The target was a DUF6916 domain-containing protein from the Telluria group.

Target sequence: MSTVVSYFQARLGAEFLIAGSALSLVLTEVQPTANPCAFALTFQGPATPELEQQTIILERNGDDAIAIFIVPAGCNSAGMLYHAVFNN

Starting nanobody, numbered sequentially along its chain: EVQLLESGGGEVQPGGSLRLSCAASGFTFSRYYMSWYRQAPGKQREWVSTILPDGGTHYAESVKGRFTISRDNAKNTLYLQMSSLRAEDTAVYYCAKHEEIGGVVFLGGNAYWGQGTLVTVKP

In silico complex, binder last:
Amino acid sequence: MSTVVSYFQARLGAEFLIAGSALSLVLTEVQPTANPCAFALTFQGPATPELEQQTIILERNGDDAIAIFIVPAGCNSAGMLYHAVFNN
Amino acid sequence: EVQLLESGGGEVQPGGSLRLSCAASGFTFSRYYMSWYRQAPGKQREWVSTILPDGGTHYAESVKGRFTISRDNAKNTLYLQMSSLRAEDTAVYYCAKHEEIGGVVFLGGNAYWGQGTLVTVKP
């Protein structure tokens, strides 16, 4: 069975809809952390609205929805960045 | 053994209300994501609503504003208050307990399911 990391690696660059909203996030990075059992995700969101840390439900055509905890991680010229950490 | 028992289904007129209950046992209820799903005849099972351990709630667009999910951790019971019911809400409604995998909850896999309760909204 594929791991959680492989699930997200297969979806690098994919757009996820935040359930119950018109907002989308794009998965731009799946990176190891200092903890070798943990991986970090980076999601690119729009400049507004700025989301506080929270659990969101992400939807994507052809995939079951997922719930994941995100934390604001700064911004760039395209908008807000969010991180999520998961164990593999 | 995880057990989930739905109740409260029945027949109702359009615009009516029902409250569904799901009695849970065999696990520490307050620690888990809990959801309602529904399946209409001839259709795939469809996510309706999820409540988080911290009380945060999420809804499918088709039910947002009409359905309210809640939980009573003292009674190990999950609820779905349905109002403004429509013919398209007719379905068997299922309670689900979700497992967290590495900080992610997959809504549709790795779940325990009840046997369902039928809701019929008469035309």

All structures and binding effects described here were predicted by computer, not measured in a lab.

## Trial 1: Y59F

The binder bearing Y59F was predicted to hold the target about as well as the starting design. Tyr59, in the binder's CDR2 loop, only grazed the target's Gly20, and phenylalanine brushed Ala19 and Gly20 just as lightly. The missing hydroxyl had probably contributed little. The starting sequence remained the working design.

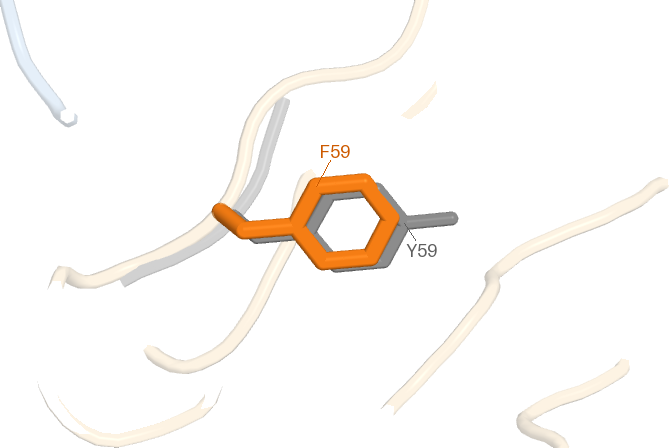
Y59F, with the old side chain in gray and the new in orange; target residues, blue in other close-ups, are too distant to appear. In every panel, a dashed line is a polar contact in that particular model; only those that persist from model to model count as bonds in the text.

## Trial 2: Y59F/L107F/G109R

Once Y59F/L107F/G109R was in the sequence, predicted affinity was higher. In CDR3, Leu107 had rested against the target's Ile57 and Ala65, with a backbone hydrogen bond to Ala65. Phenylalanine kept all of this and also reached Ile66 and Ala67, covering more of the nonpolar patch.

The binder's Arg109 skimmed the target's Ser2, Tyr7 and Asp64, where glycine had brushed only Asp64. Elsewhere in the binder, Phe59 stayed peripheral and Phe106 gained contact with the target's Val4. This trial could not divide the credit, and all three replacements entered the working design.

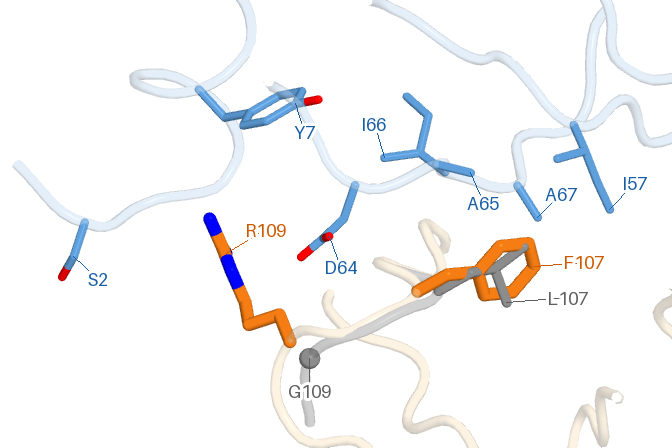
L107F and G109R among target residues Ser2, Tyr7, Ile57 and Asp64 through Ala67.

## Trial 3: G102M

G102M was a probable impairment to binding. The binder's Gly102 had made a backbone hydrogen bond with the target's Asn87. The methionine variant could not be placed reliably, so its contacts offered no explanation. Glycine stayed.

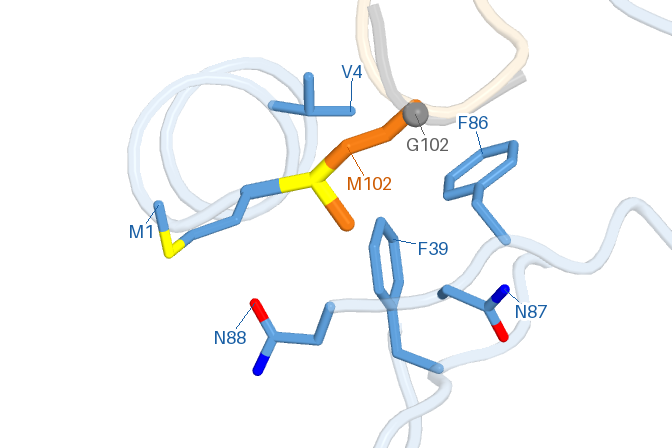
G102M near target residues Met1, Val4, Phe39, Phe86, Asn87 and Asn88.

## Trial 4: G102T

The call for G102T was that predicted binding went sharply down. Again, no trustworthy structure showed what became of the bond to the target's Asn87. Glycine allows backbone angles that are difficult for other residues, and the loop may have needed that freedom to make the bond. The replacement was dropped.

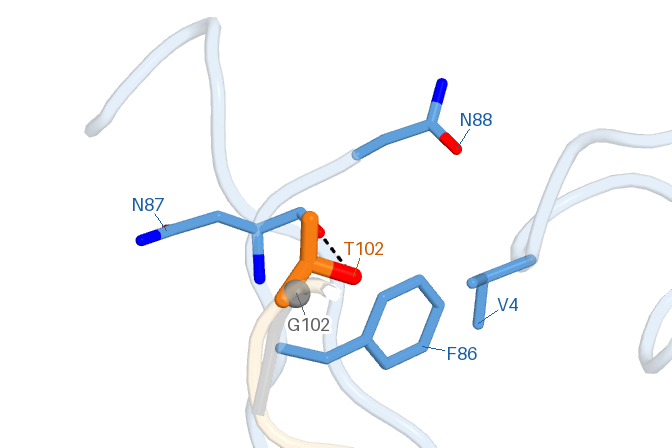
G102T beside target residues Val4, Phe86, Asn87 and Asn88.

## Trial 5: G108K

Introduced into the working design, G108K was a large improvement in predicted binding. Glycine had made only glancing contact with the target's Asp64, whereas lysine lay against it and hydrogen-bonded to it through the binder's backbone. The backbones of the neighboring Phe107 and Arg109 bonded to it too. Lysine's positive charge suits an aspartate, and replacing a flexible glycine may also have steadied this stretch.

The binder's Val104 gained contact with the target's Ile66, while its Gly102 and Phe106 lost their respective holds on the target's Asn87 and Val4. G108K was carried forward.

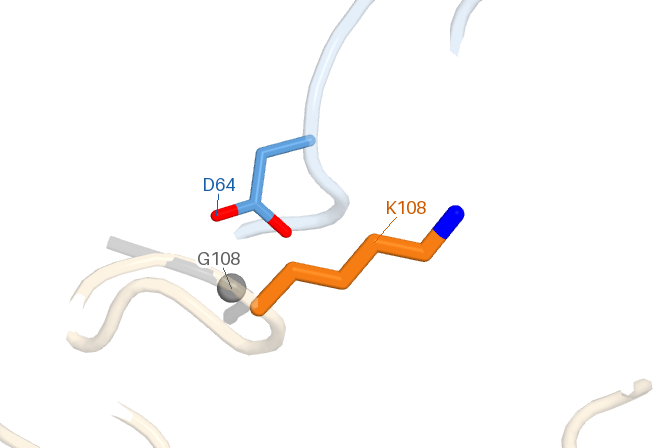
G108K next to the target's Asp64.

## Trial 6: T50V/V105Y/R109N

With T50V/V105Y/R109N, the binder was expected to stick far less well than the working design. Valine at position 50 met the target's Ile57, as threonine had. Tyrosine at 105 kept the backbone bond to the target's Ala67 and added packing there. Asparagine at 109, however, lost the backbone bond to the target's Asp64, and the binder's Phe107 came away from the target's Ile66.

Those losses may have outweighed several gains elsewhere, but no single replacement could be blamed. None was kept.

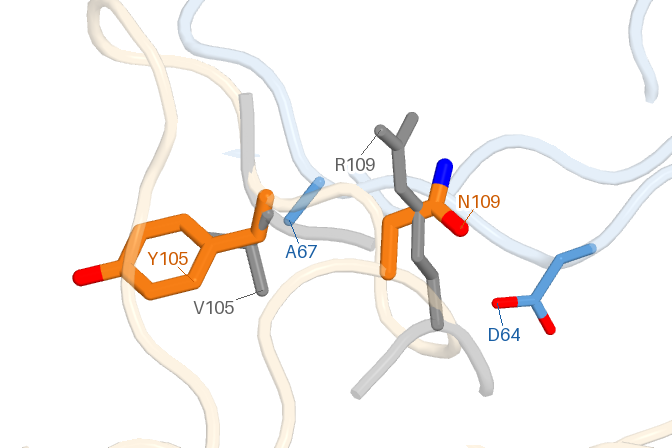
V105Y and R109N with target residues Asp64 and Ala67.

## Trial 7: F59N/G102Y/V104I

With F59N/G102Y/V104I in place, computed affinity was lower. The binder's Asn59 made no lasting target contact, and Ile104 lost valine's packing against the target's Val4. Tyrosine at 102 reached the target's Met1, Asn87 and Asn88, where glycine had only skimmed Val4 and Phe86. That extra contact did not make up for whatever the combination cost, and the set was discarded.

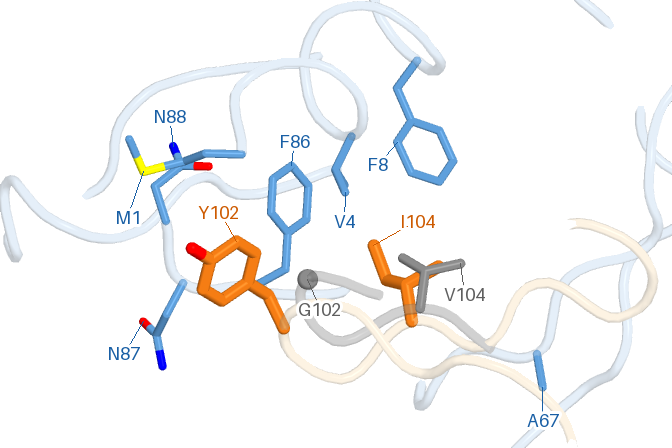
V104I and G102Y amid target residues including Met1, Val4, Phe8, Phe86, Asn87 and Asn88.

## Trial 8: F107L

F107L came out as a probable major impairment. Leucine preserved the backbone bonds to the target's Asp64 and Ala65 but no longer reached Ile66 or Ala67. The binder's Val104 and Lys64 also lost packing against the target's Phe8 and Gly20, respectively.

This reversal isolated one replacement from trial 2, and suggested that the broad aromatic ring covered the hydrophobic strand in a way leucine could not. Phe107 stayed.

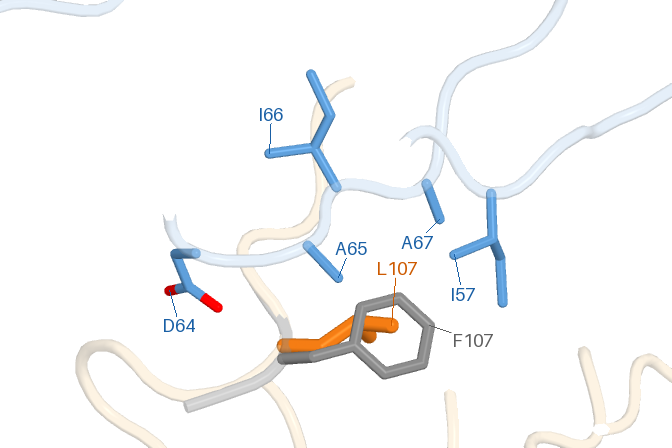
F107L against target residues Ile57 and Asp64 through Ala67.

## Trial 9: T50L

For T50L, the prediction was that binding fell steeply. Both threonine and leucine sat against the target's Ile57, and the only loss was packing between the binder's Lys64 and the target's Gly20. The contacts did not readily explain so large a drop. Threonine was retained.

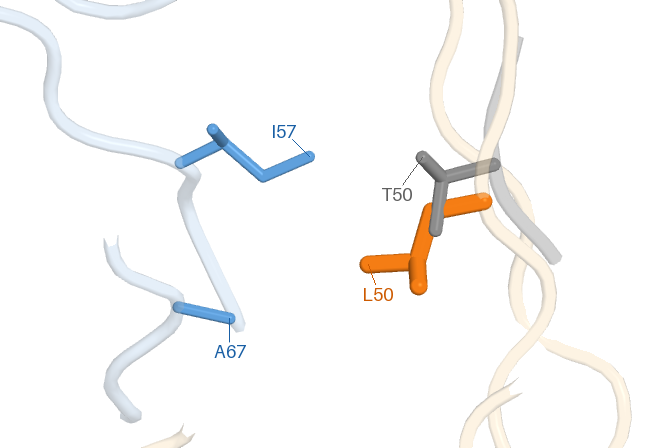
T50L beside target residues Ile57 and Ala67.

## Trial 10: G102I

In this binder, G102I was a roughly neutral change for predicted binding. Isoleucine leaned on the target's Asn88, replacing glycine's faint contacts with Val4 and Phe86. Unlike in trials 3 and 4, the working design already lacked the bond to the target's Asn87, so there may have been less to lose. The replacement was not adopted.

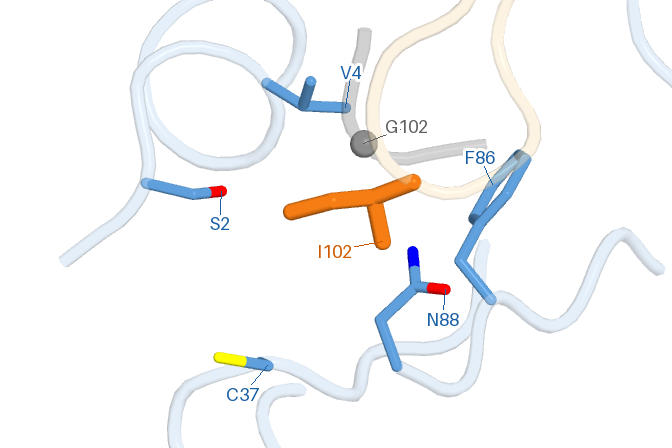
G102I near target residues Ser2, Val4, Cys37, Phe86 and Asn88.

## Trial 11: Y33F/F107L/R109G

The binder carrying Y33F/F107L/R109G was predicted to grip far more weakly than the working design. Its Tyr33, in CDR1, had contacted the target's Thr55 and Ala67, its Phe107 had covered the hydrophobic patch, and its Arg109 had bonded to the target's Asp64. No dependable arrangement emerged for the variant. F107L had been costly alone and probably contributed, but the roles of the other two were unresolved. All three were dropped.

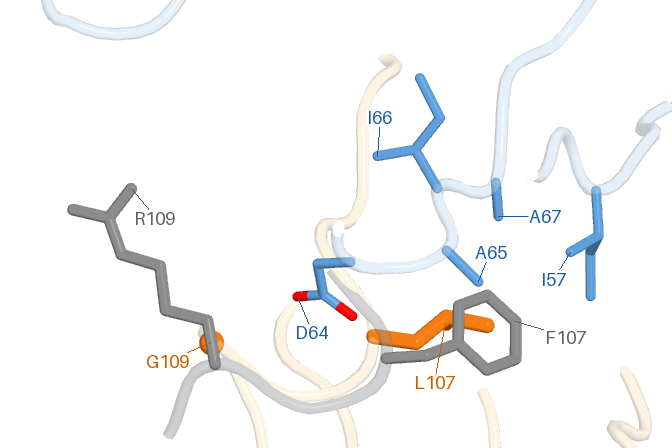
F107L and R109G with target residues Ile57 and Asp64 through Ala67.

## Trial 12: T50F

Once T50F was introduced, modelled affinity was lower. Phenylalanine kept threonine's contact with the target's Ile57 and added Ala67, but the binder's Tyr33 lost its own contact with that alanine. As with T50L, the binder's Lys64 stopped packing against the target's Gly20.

Both larger, nonpolar residues had fared worse than threonine, though size alone could not explain why leucine did worst. Thr50 stayed in the working design.

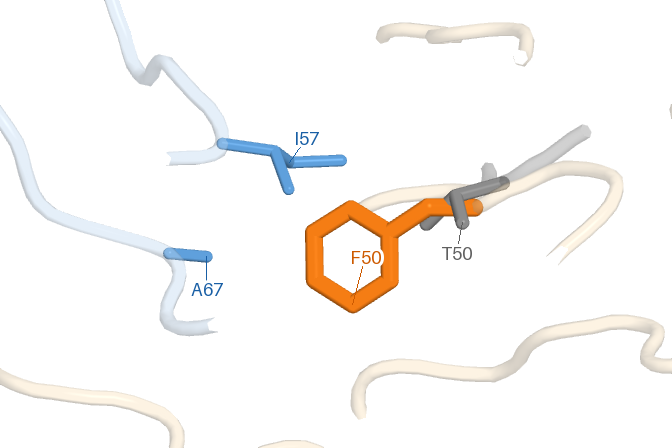
T50F beside target residues Ile57 and Ala67.

## Trial 13: L52M/K108Y/R109H

L52M/K108Y/R109H was a probable severe impairment to binding. The old contacts survived: methionine at 52 still met the target's Thr55, and positions 108 and 109 kept their backbone bonds to the target's Asp64. Histidine even added contact with the target's Met1.

The contacts therefore did not explain the result. Removing two positive charges near an aspartate was a plausible cause, though it could not be separated from L52M. The working design was unchanged.

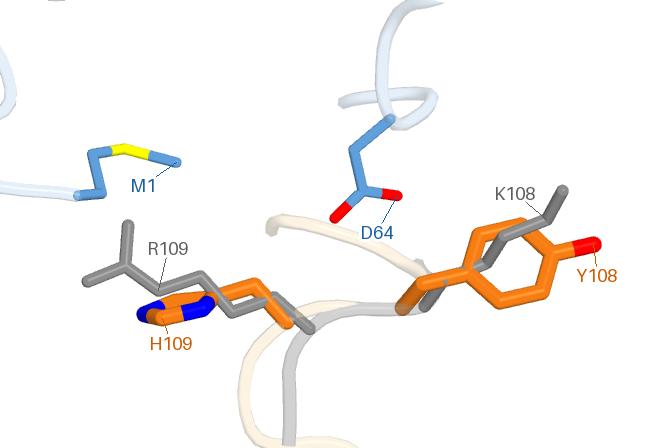
K108Y and R109H with target residues Met1 and Asp64.

## Trial 14: I101Y

The call for I101Y was a large rise in predicted binding. Isoleucine had grazed the target's Val4, and tyrosine touched Val4 and Asn87 only lightly. Next door, the binder's Gly102 regained its backbone bond to the target's Asn87, while farther off its Glu61 lost contact with the target's Gly20.

Tyrosine may have helped shape the loop. However, the same bond had returned in several poorer variants, so it could not by itself explain the gain. I101Y joined the working design.

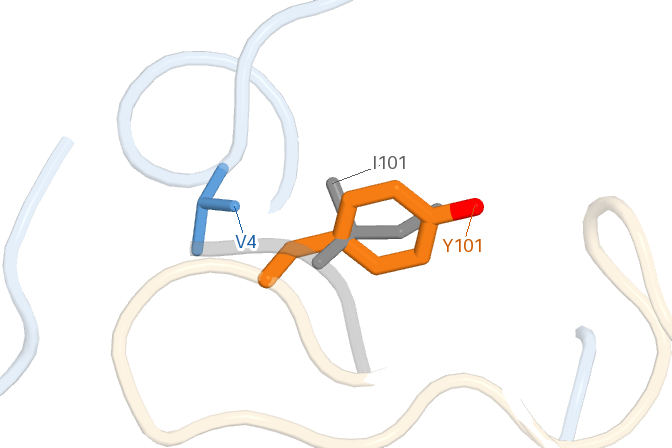
I101Y near the target's Val4.

## Trial 15: Y101F/G102P/V104Y

Added to the working design, Y101F/G102P/V104Y was a major setback for predicted binding. The variant had no reliable placement, leaving only chemical guesses. Proline restricts the backbone and lacks an amide hydrogen, which could have disrupted the bond to the target's Asn87. Tyrosine at 104 may have been too bulky for valine's niche among the target's Val4, Phe8, Ile66, Ile68 and Phe86. None of the three was kept.

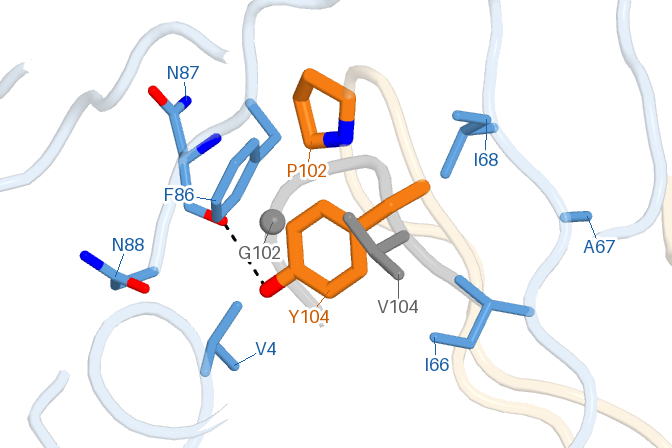
V104Y and G102P among target residues including Val4, Ile66, Ile68, Phe86 and Asn87.

## Trial 16: G102N

The binder bearing G102N was expected to stick less well than the working design. Asparagine rested against the target's Asn87 but lost glycine's backbone bond to it. This fitted the idea that glycine mattered most when that bond was present, and the replacement was left out.

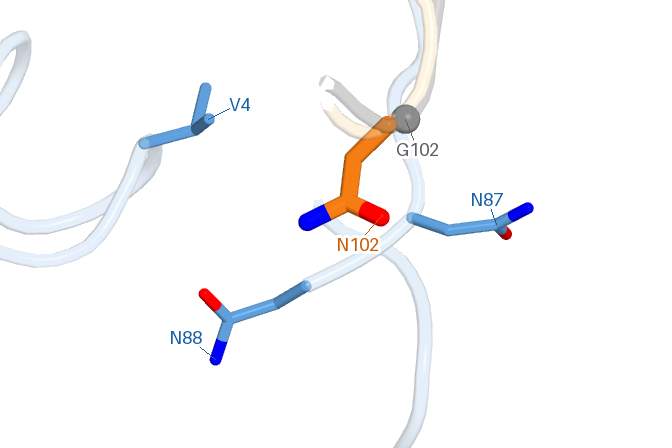
G102N beside target residues Val4, Asn87 and Asn88.

## What this target wants

The best design carried Y59F/I101Y/L107F/G108K/G109R. It had a confidently modelled interface and was predicted to bind far better than the starting nanobody.

Final sequence: EVQLLESGGGEVQPGGSLRLSCAASGFTFSRYYMSWYRQAPGKQREWVSTILPDGGTHFAESVKGRFTISRDNAKNTLYLQMSSLRAEDTAVYYCAKHEEYGGVVFFKRNAYWGQGTLVTVKP

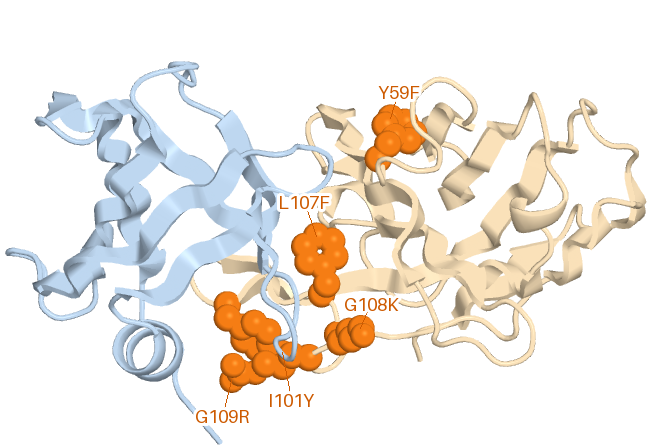
The final complex, with the target in pale blue, the binder in pale orange and the changed side chains as orange spheres.

The predictions favored a CDR3 that combined backbone hydrogen bonds with hydrophobic packing. The binder's Val105 and Phe107 paired with the backbone of the target's Ala67 and Ala65. A compact valine at 104 filled a nonpolar niche, phenylalanine at 106 met the target's Val4, Tyr7 and Ile66, and the ring at 107 spanned the target's Ile57 and Ala65 through Ala67.

On either side of that core, they favored positively charged Lys108 and Arg109 beside the target's Asp64, and aromatic Tyr101 followed by flexible Gly102 near the target's Asn87. The binder's Tyr33, Trp47, Leu52 and His58 added packing around the target's Thr55 and Ile57, and its Lys64 held the target's Gly20. Tyrosine and phenylalanine served about equally at binder position 59.

The predictions argued against leucine at 107, larger hydrophobic residues at 50 and, less certainly, giving up the charges at 108 and 109. No replacement tried at 102 improved on glycine, even when it touched more of the target.